# Designing a minibinder against the Umboniibacter flavin reductase RutF

The target was the flavin reductase (DIM6/NTAB) family NADH-FMN oxidoreductase RutF, from Umboniibacter.

Target sequence: MSSTIDSQLLREALGQFPTGVTIVTALDADQQPIGMTVSSFNSVSLEPALVLWSVGREAHAFEAFNQASHTVIHVLNAKQKELCLTFATPGADKFAAADTEVNQHGIPMLKDFVARFQCKAYNRYDGGDHVILVSEIEAVEINPASTLTFHRGDFSQLG

Starting binder: SKDEDLEKLEALFEKYDSNADDPEEFDELSEEEKDAFLEVFAKYASAAGDPSYLFLNASREVLEEGFKIFLKYTKKEFRRLRNQ

All structures and binding effects here were computed rather than measured, so they may be mistaken.

## 1. S1G and P51G

The first variant combined S to G at position 1 with P to G at position 51, and the predicted verdict was an improved binder. Position 1 only grazed target E58 either way, while loop residue 51 lost most of its contact with target H130. Glycine may have freed the loop from proline's rigid geometry, though neither change was tested alone. This variant became the reference, the design that further changes were made on and compared with.

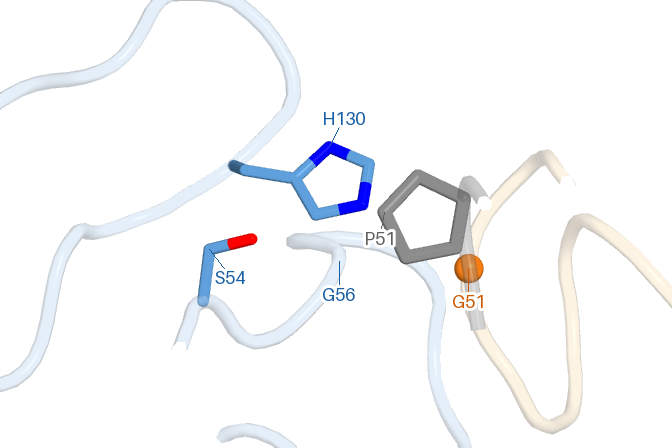
P to G at position 51 near target S54, G56 and H130, with the old side chain gray, the new one orange and target residues blue. These views use one predicted model apiece and draw its polar contacts as dashes; a bond that most other predictions lack is treated as absent in the text.

## 2. Y44Q

Changing Y to Q at position 44, in helix 3, weakened predicted binding, so the reference stayed. The tyrosine had rested against target P90, which glutamine hardly reached, and binder K2 lost contacts with target E58 and H60. Aromatic rings pair well with proline, so losing that surface probably contributed.

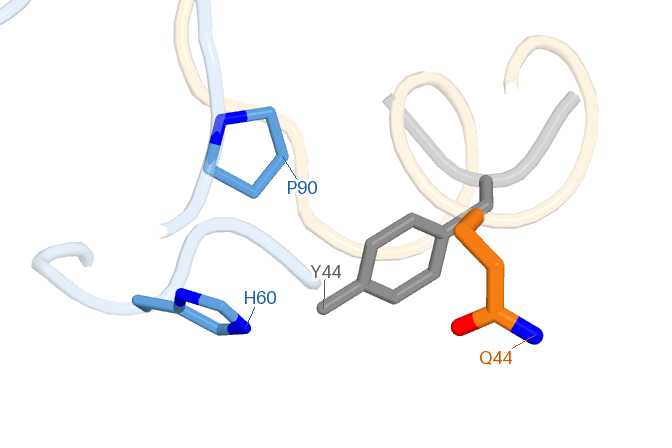
Y to Q at position 44, with target H60 and P90.

## 3. I69S

The effect of I to S at position 69 was weaker predicted binding, and the change was dropped. From helix 4, isoleucine had covered target L85, T86 and T89, whereas serine just brushed the threonines. It was presumably too small and polar for this partly hydrophobic patch.

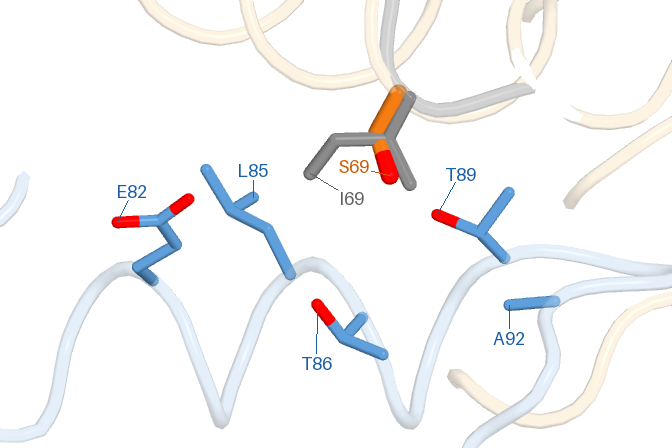
I to S at position 69, with target L85, T86 and T89.

## 4. D50P

With D to P at position 50, the modelled complex formed less readily than the reference. The loop aspartate had sat against target A88, but proline only skimmed A88 and T37, and binder K2 loosened its hold on target E58. Proline restricts the backbone and lacks an amide hydrogen, either of which may have suited this loop poorly.

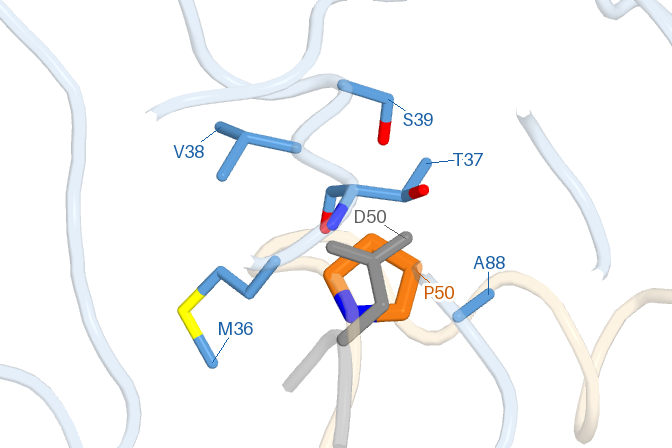
D to P at position 50, with target M36, T37, V38, S39 and A88.

## 5. L54Y

In silico, L to Y at position 54 looked like a downgrade and was set aside. Leucine in this loop had nestled against target F150 and F155. Tyrosine kept both and also reached target T37, V38 and S39, while binder K2 lost contacts with target E58. The larger, more polar ring may have crowded the site despite touching more of it.

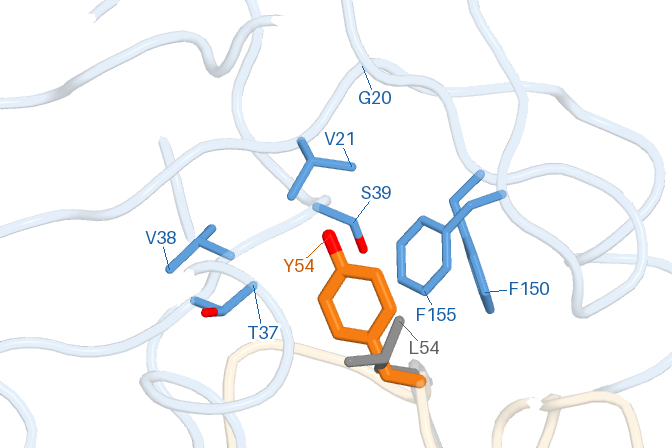
L to Y at position 54, with target T37, V38, S39, F150 and F155.

## 6. K2R and D50L

The binder with K to R at position 2 and D to L at position 50 was a weaker predicted hit than the reference. In helix 1, arginine gained a hydrogen bond to target H60 but kept only the bond to target E58's backbone, losing lysine's other contacts with that residue. L50 touched target T37 as well as A88. The looser grip on E58 may have mattered, but the two changes could not be separated.

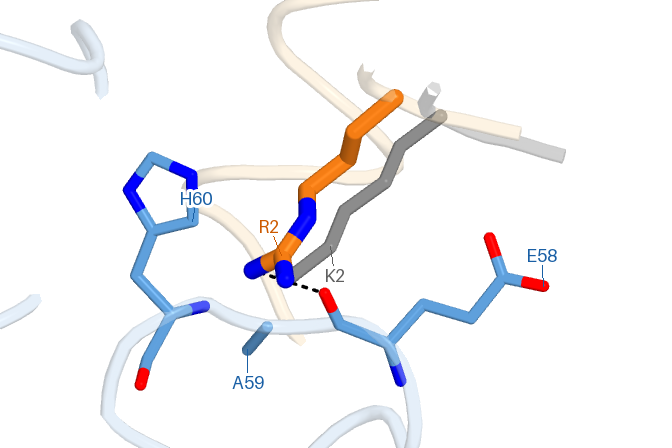
K to R at position 2, with target E58, A59 and H60.

## 7. F55L and S59L

Pairing F to L at position 55 with S to L at position 59 gave a badly impaired binder in the prediction, and the model could not place it reliably. In the reference loop, F55 lay against target L85 and A88, and S59 hydrogen bonded to target G153 and D154. Leucine offers neither an aromatic face nor a hydroxyl, so both anchors may have suffered.

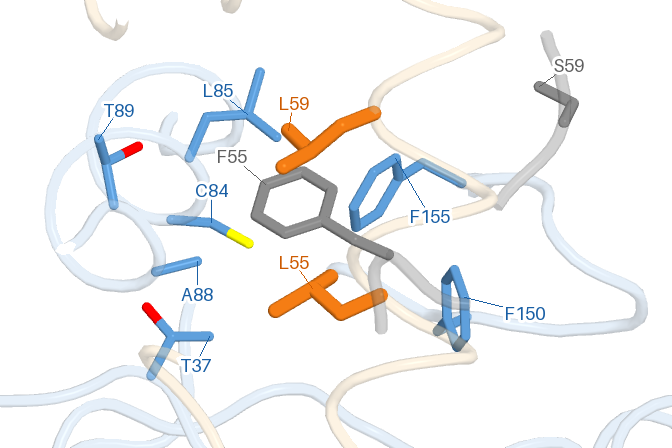
F to L at position 55 and S to L at position 59, with target L85, A88, F150 and F155.

## 8. F55L and F70M

Combining F to L at position 55 with F to M at position 70 weakened computed binding, and neither was kept. L55 still met target A88 but no longer L85, which binder E65 also lost. M70 in helix 4 stayed against target T89, and binder F41 joined it. The milder loss hinted that S59L had added to the previous variant's trouble, although no variant isolated it.

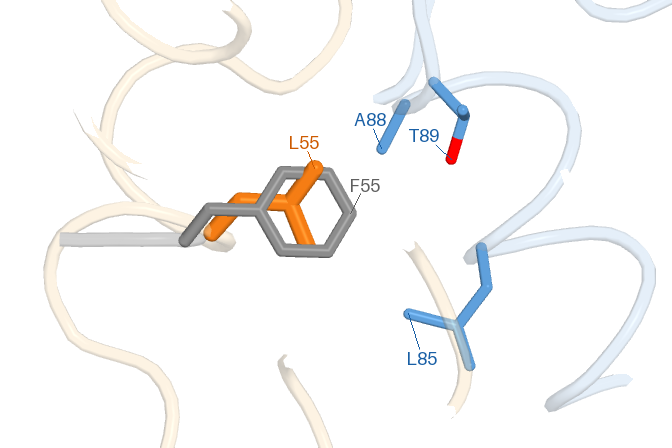
F to L at position 55, with target L85, A88 and T89.

## 9. L54A

Changing L to A at position 54 gave weaker predicted binding than the reference. Alanine retained target F150 but fell short of F155, and binder K2 again lost contacts with target E58. Together with the tyrosine result, this suggested a site suited to a medium-sized hydrophobic side chain.

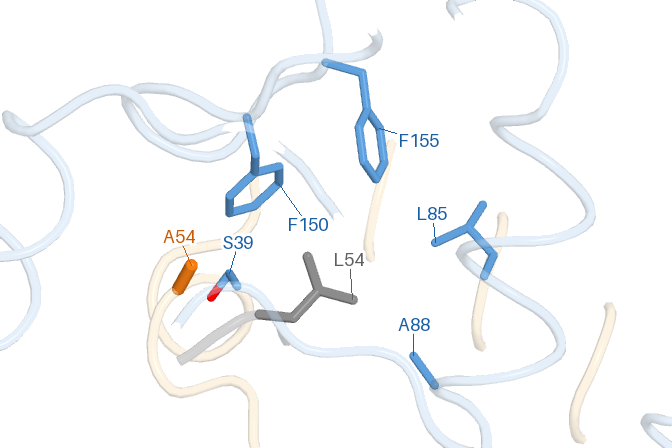
L to A at position 54, with target F150 and F155.

## 10. F70V

After F to V at position 70, the complex was predicted to form far less readily, and the reference stood. Valine still touched target T89, but binder I69 lost T89, E65 lost target L85, and K2 lost a hydrogen bond to target E58. The phenylalanine may have helped hold helix 4 in place, a job for which valine was too small.

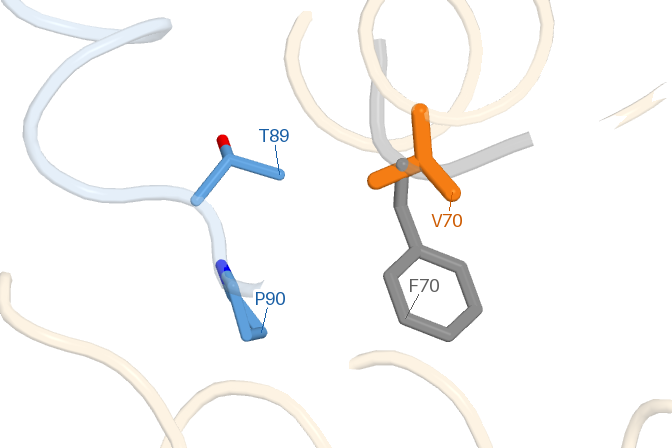
F to V at position 70, with target T89 and P90.

## 11. G49M

Modelling G to M at position 49, at the end of helix 3, pointed to a downgrade. Glycine had lain close to target M36, A59, A88 and P90 with little contact. Methionine pressed against target T37 and A88, and binder D50 gained target V38. However, binder A48 lost its backbone hydrogen bond with target H60, and K2 lost contacts with E58. The added bulk probably pushed the helix away, and it was not retained.

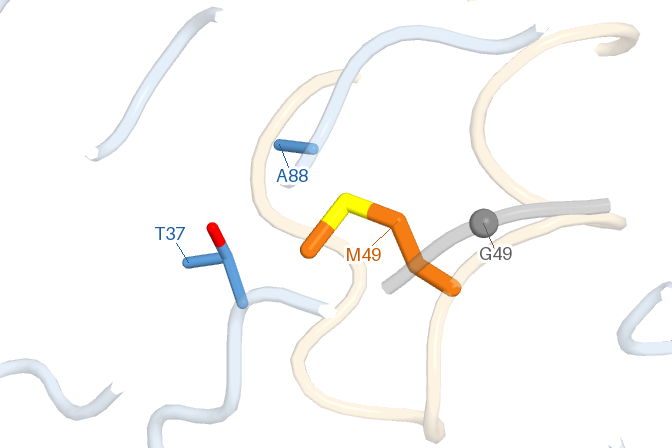
G to M at position 49, with target T37 and A88.

## 12. G49M and S52R

The binder with G to M at position 49 and S to R at position 52 was a far weaker predicted hit than the reference. M49 sat as before, and loop residue 52 traded a faint contact with target H130 for one with S39. Binder D50 gained hydrogen bonds to target S40 and H130, but A48 came away from target H60. Since the methionine alone had cost less, arginine apparently added to the damage, perhaps through its size.

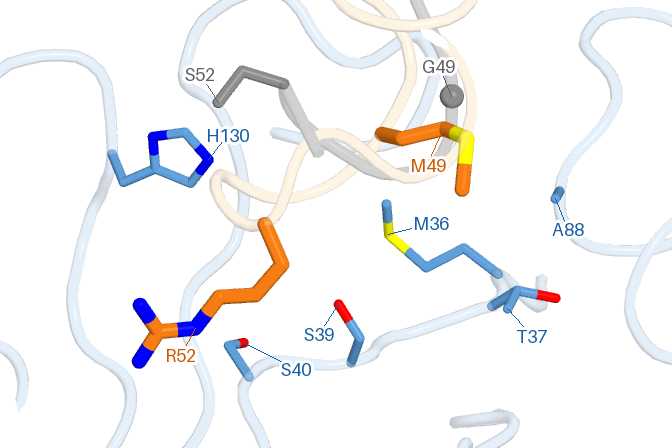
G to M at position 49 and S to R at position 52, with target T37, S39, A88 and H130.

## 13. A48G and A58Y

For A to G at position 48 with A to Y at position 58, the computed verdict was a severely impaired binder, and both were discarded. A48 in helix 3 had contacted target H60 and P90 and made a backbone hydrogen bond with H60, whereas glycine kept only faint contacts. In the loop, Y58 reached target L85 and F150, which was more than alanine had managed, but binder F55 and E65 both lost L85. Either a loosened helix or an intruding ring could have been responsible.

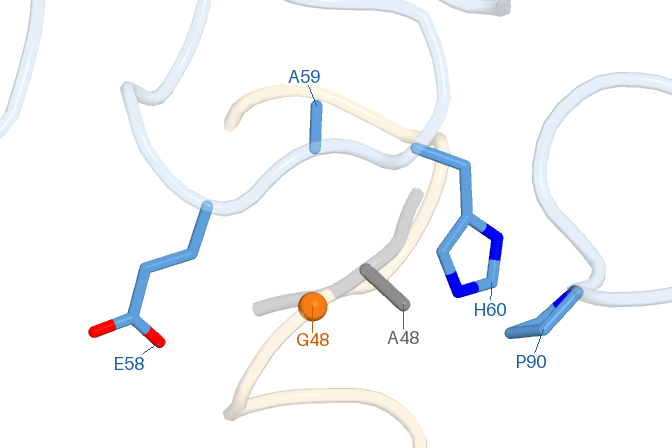
A to G at position 48, with target E58, A59, H60 and P90.

## 14. A48L and G49L

Changing A to L at position 48 and G to L at position 49 left predicted binding far below the reference. L49 met target P90, but L48 scarcely reached H60 or P90, and the backbone hydrogen bond with H60 disappeared. Binder K2 also lost contacts with target E58 and H60. Two leucines were probably too bulky where the backbone needed to approach so closely.

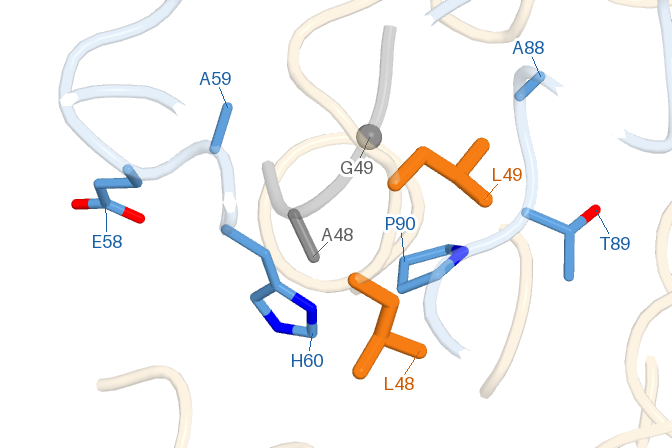
A to L at position 48 and G to L at position 49, with target A59, H60, A88 and P90.

## 15. Y44W

The effect of Y to W at position 44 was weaker computed binding, so tyrosine stayed. Tryptophan preserved the contact with target P90 and binder T74 gained target G91, while K2 lost a hydrogen bond to target E58. Covering the proline was apparently not enough.

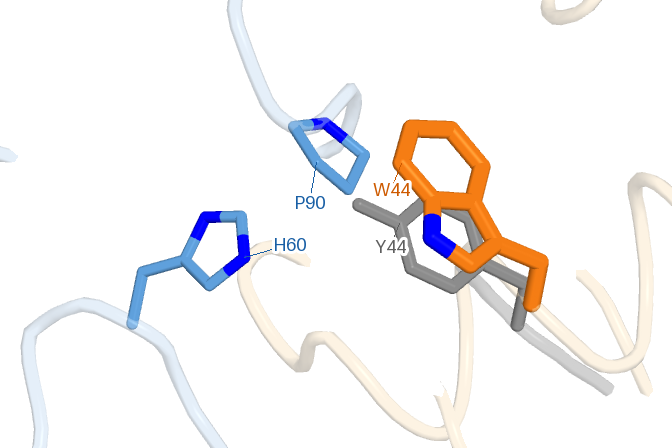
Y to W at position 44, with target H60 and P90.

## 16. Y44F

With Y to F at position 44, the modelled complex formed less readily, leaving the reference in place. Phenylalanine also kept target P90, but binder K2 lost both hydrogen bonds to target E58. All three replacements had removed the phenolic hydroxyl, which suggested a role for it, although the reference showed no bond from it to the target.

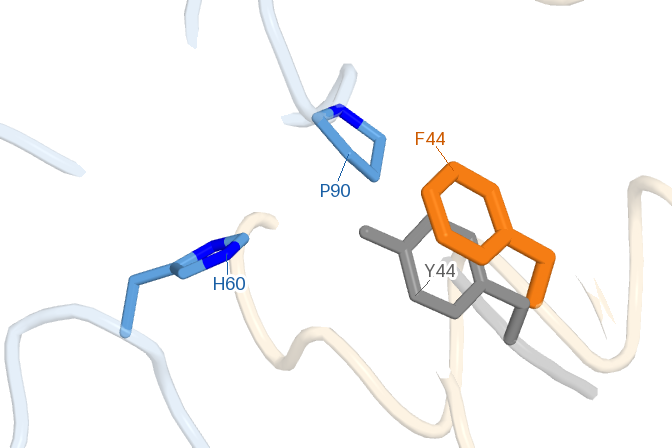
Y to F at position 44, with target H60 and P90.

## 17. A47L

In silico, A to L at position 47 looked like an upgrade, and it became the reference. Like alanine, this helix 3 leucine contacted target E58 and made a backbone hydrogen bond with target A59. New hydrogen bonds appeared from binder K2 and Y44 to target H60, and between the backbones of binder G51 and target T37. The larger side chain may have seated the helix better.

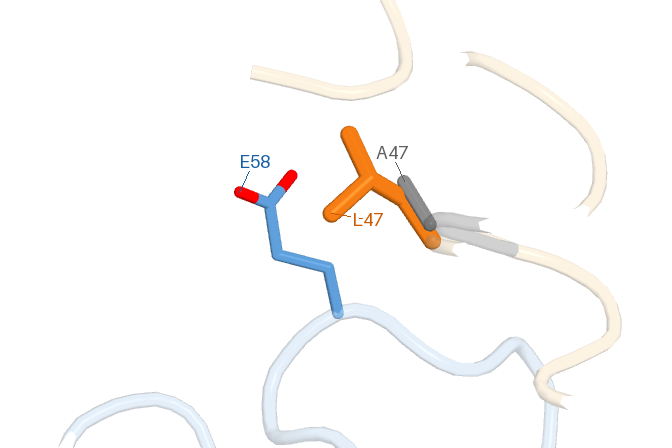
A to L at position 47, with target E58.

## What this target wants from a binder

The best design carried S1G, P51G and A47L. It was predicted to bind far better than the start, with a confidently modelled interface.

Final binder: GKDEDLEKLEALFEKYDSNADDPEEFDELSEEEKDAFLEVFAKYASLAGDGSYLFLNASREVLEEGFKIFLKYTKKEFRRLRNQ

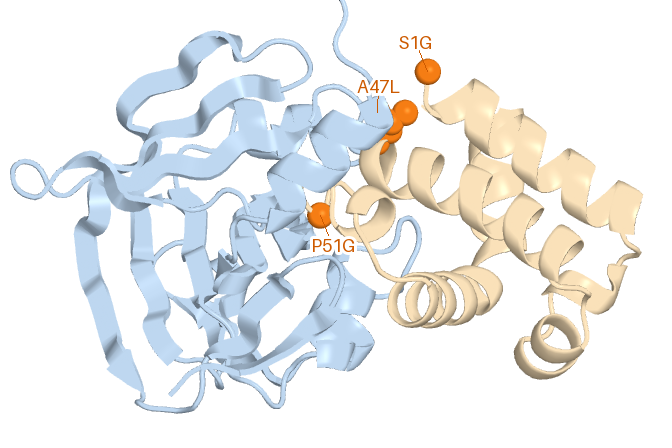
The whole final complex, with the target pale blue, the binder pale orange and side chains that differ from the start as orange spheres.

The predictions favored a close backbone fit between helix 3 and target A59 and H60, with leucine at binder position 47 and small residues at 48 and 49. Tyrosine was preferred at 44, against target P90 and H60, and K2 held target E58.

In the loop, they favored a flexible G51, a small S52 and a medium-sized hydrophobic L54 against target F150 and F155. F55 supplied an aromatic face to target L85 and A88, and S59 hydrogen bonded to G153 and D154, though neither was changed alone. Helix 4 wanted substantial hydrophobic side chains, I69 and F70, over target L85, T89 and P90, supported by a salt bridge from binder E65 to target K81.

The predictions argued against bulk at 48, 49 and 52, proline at 50, shrinking 54, 69 or 70, and changes that gained local contacts while disturbing the hydrogen bonds to target E58 and H60.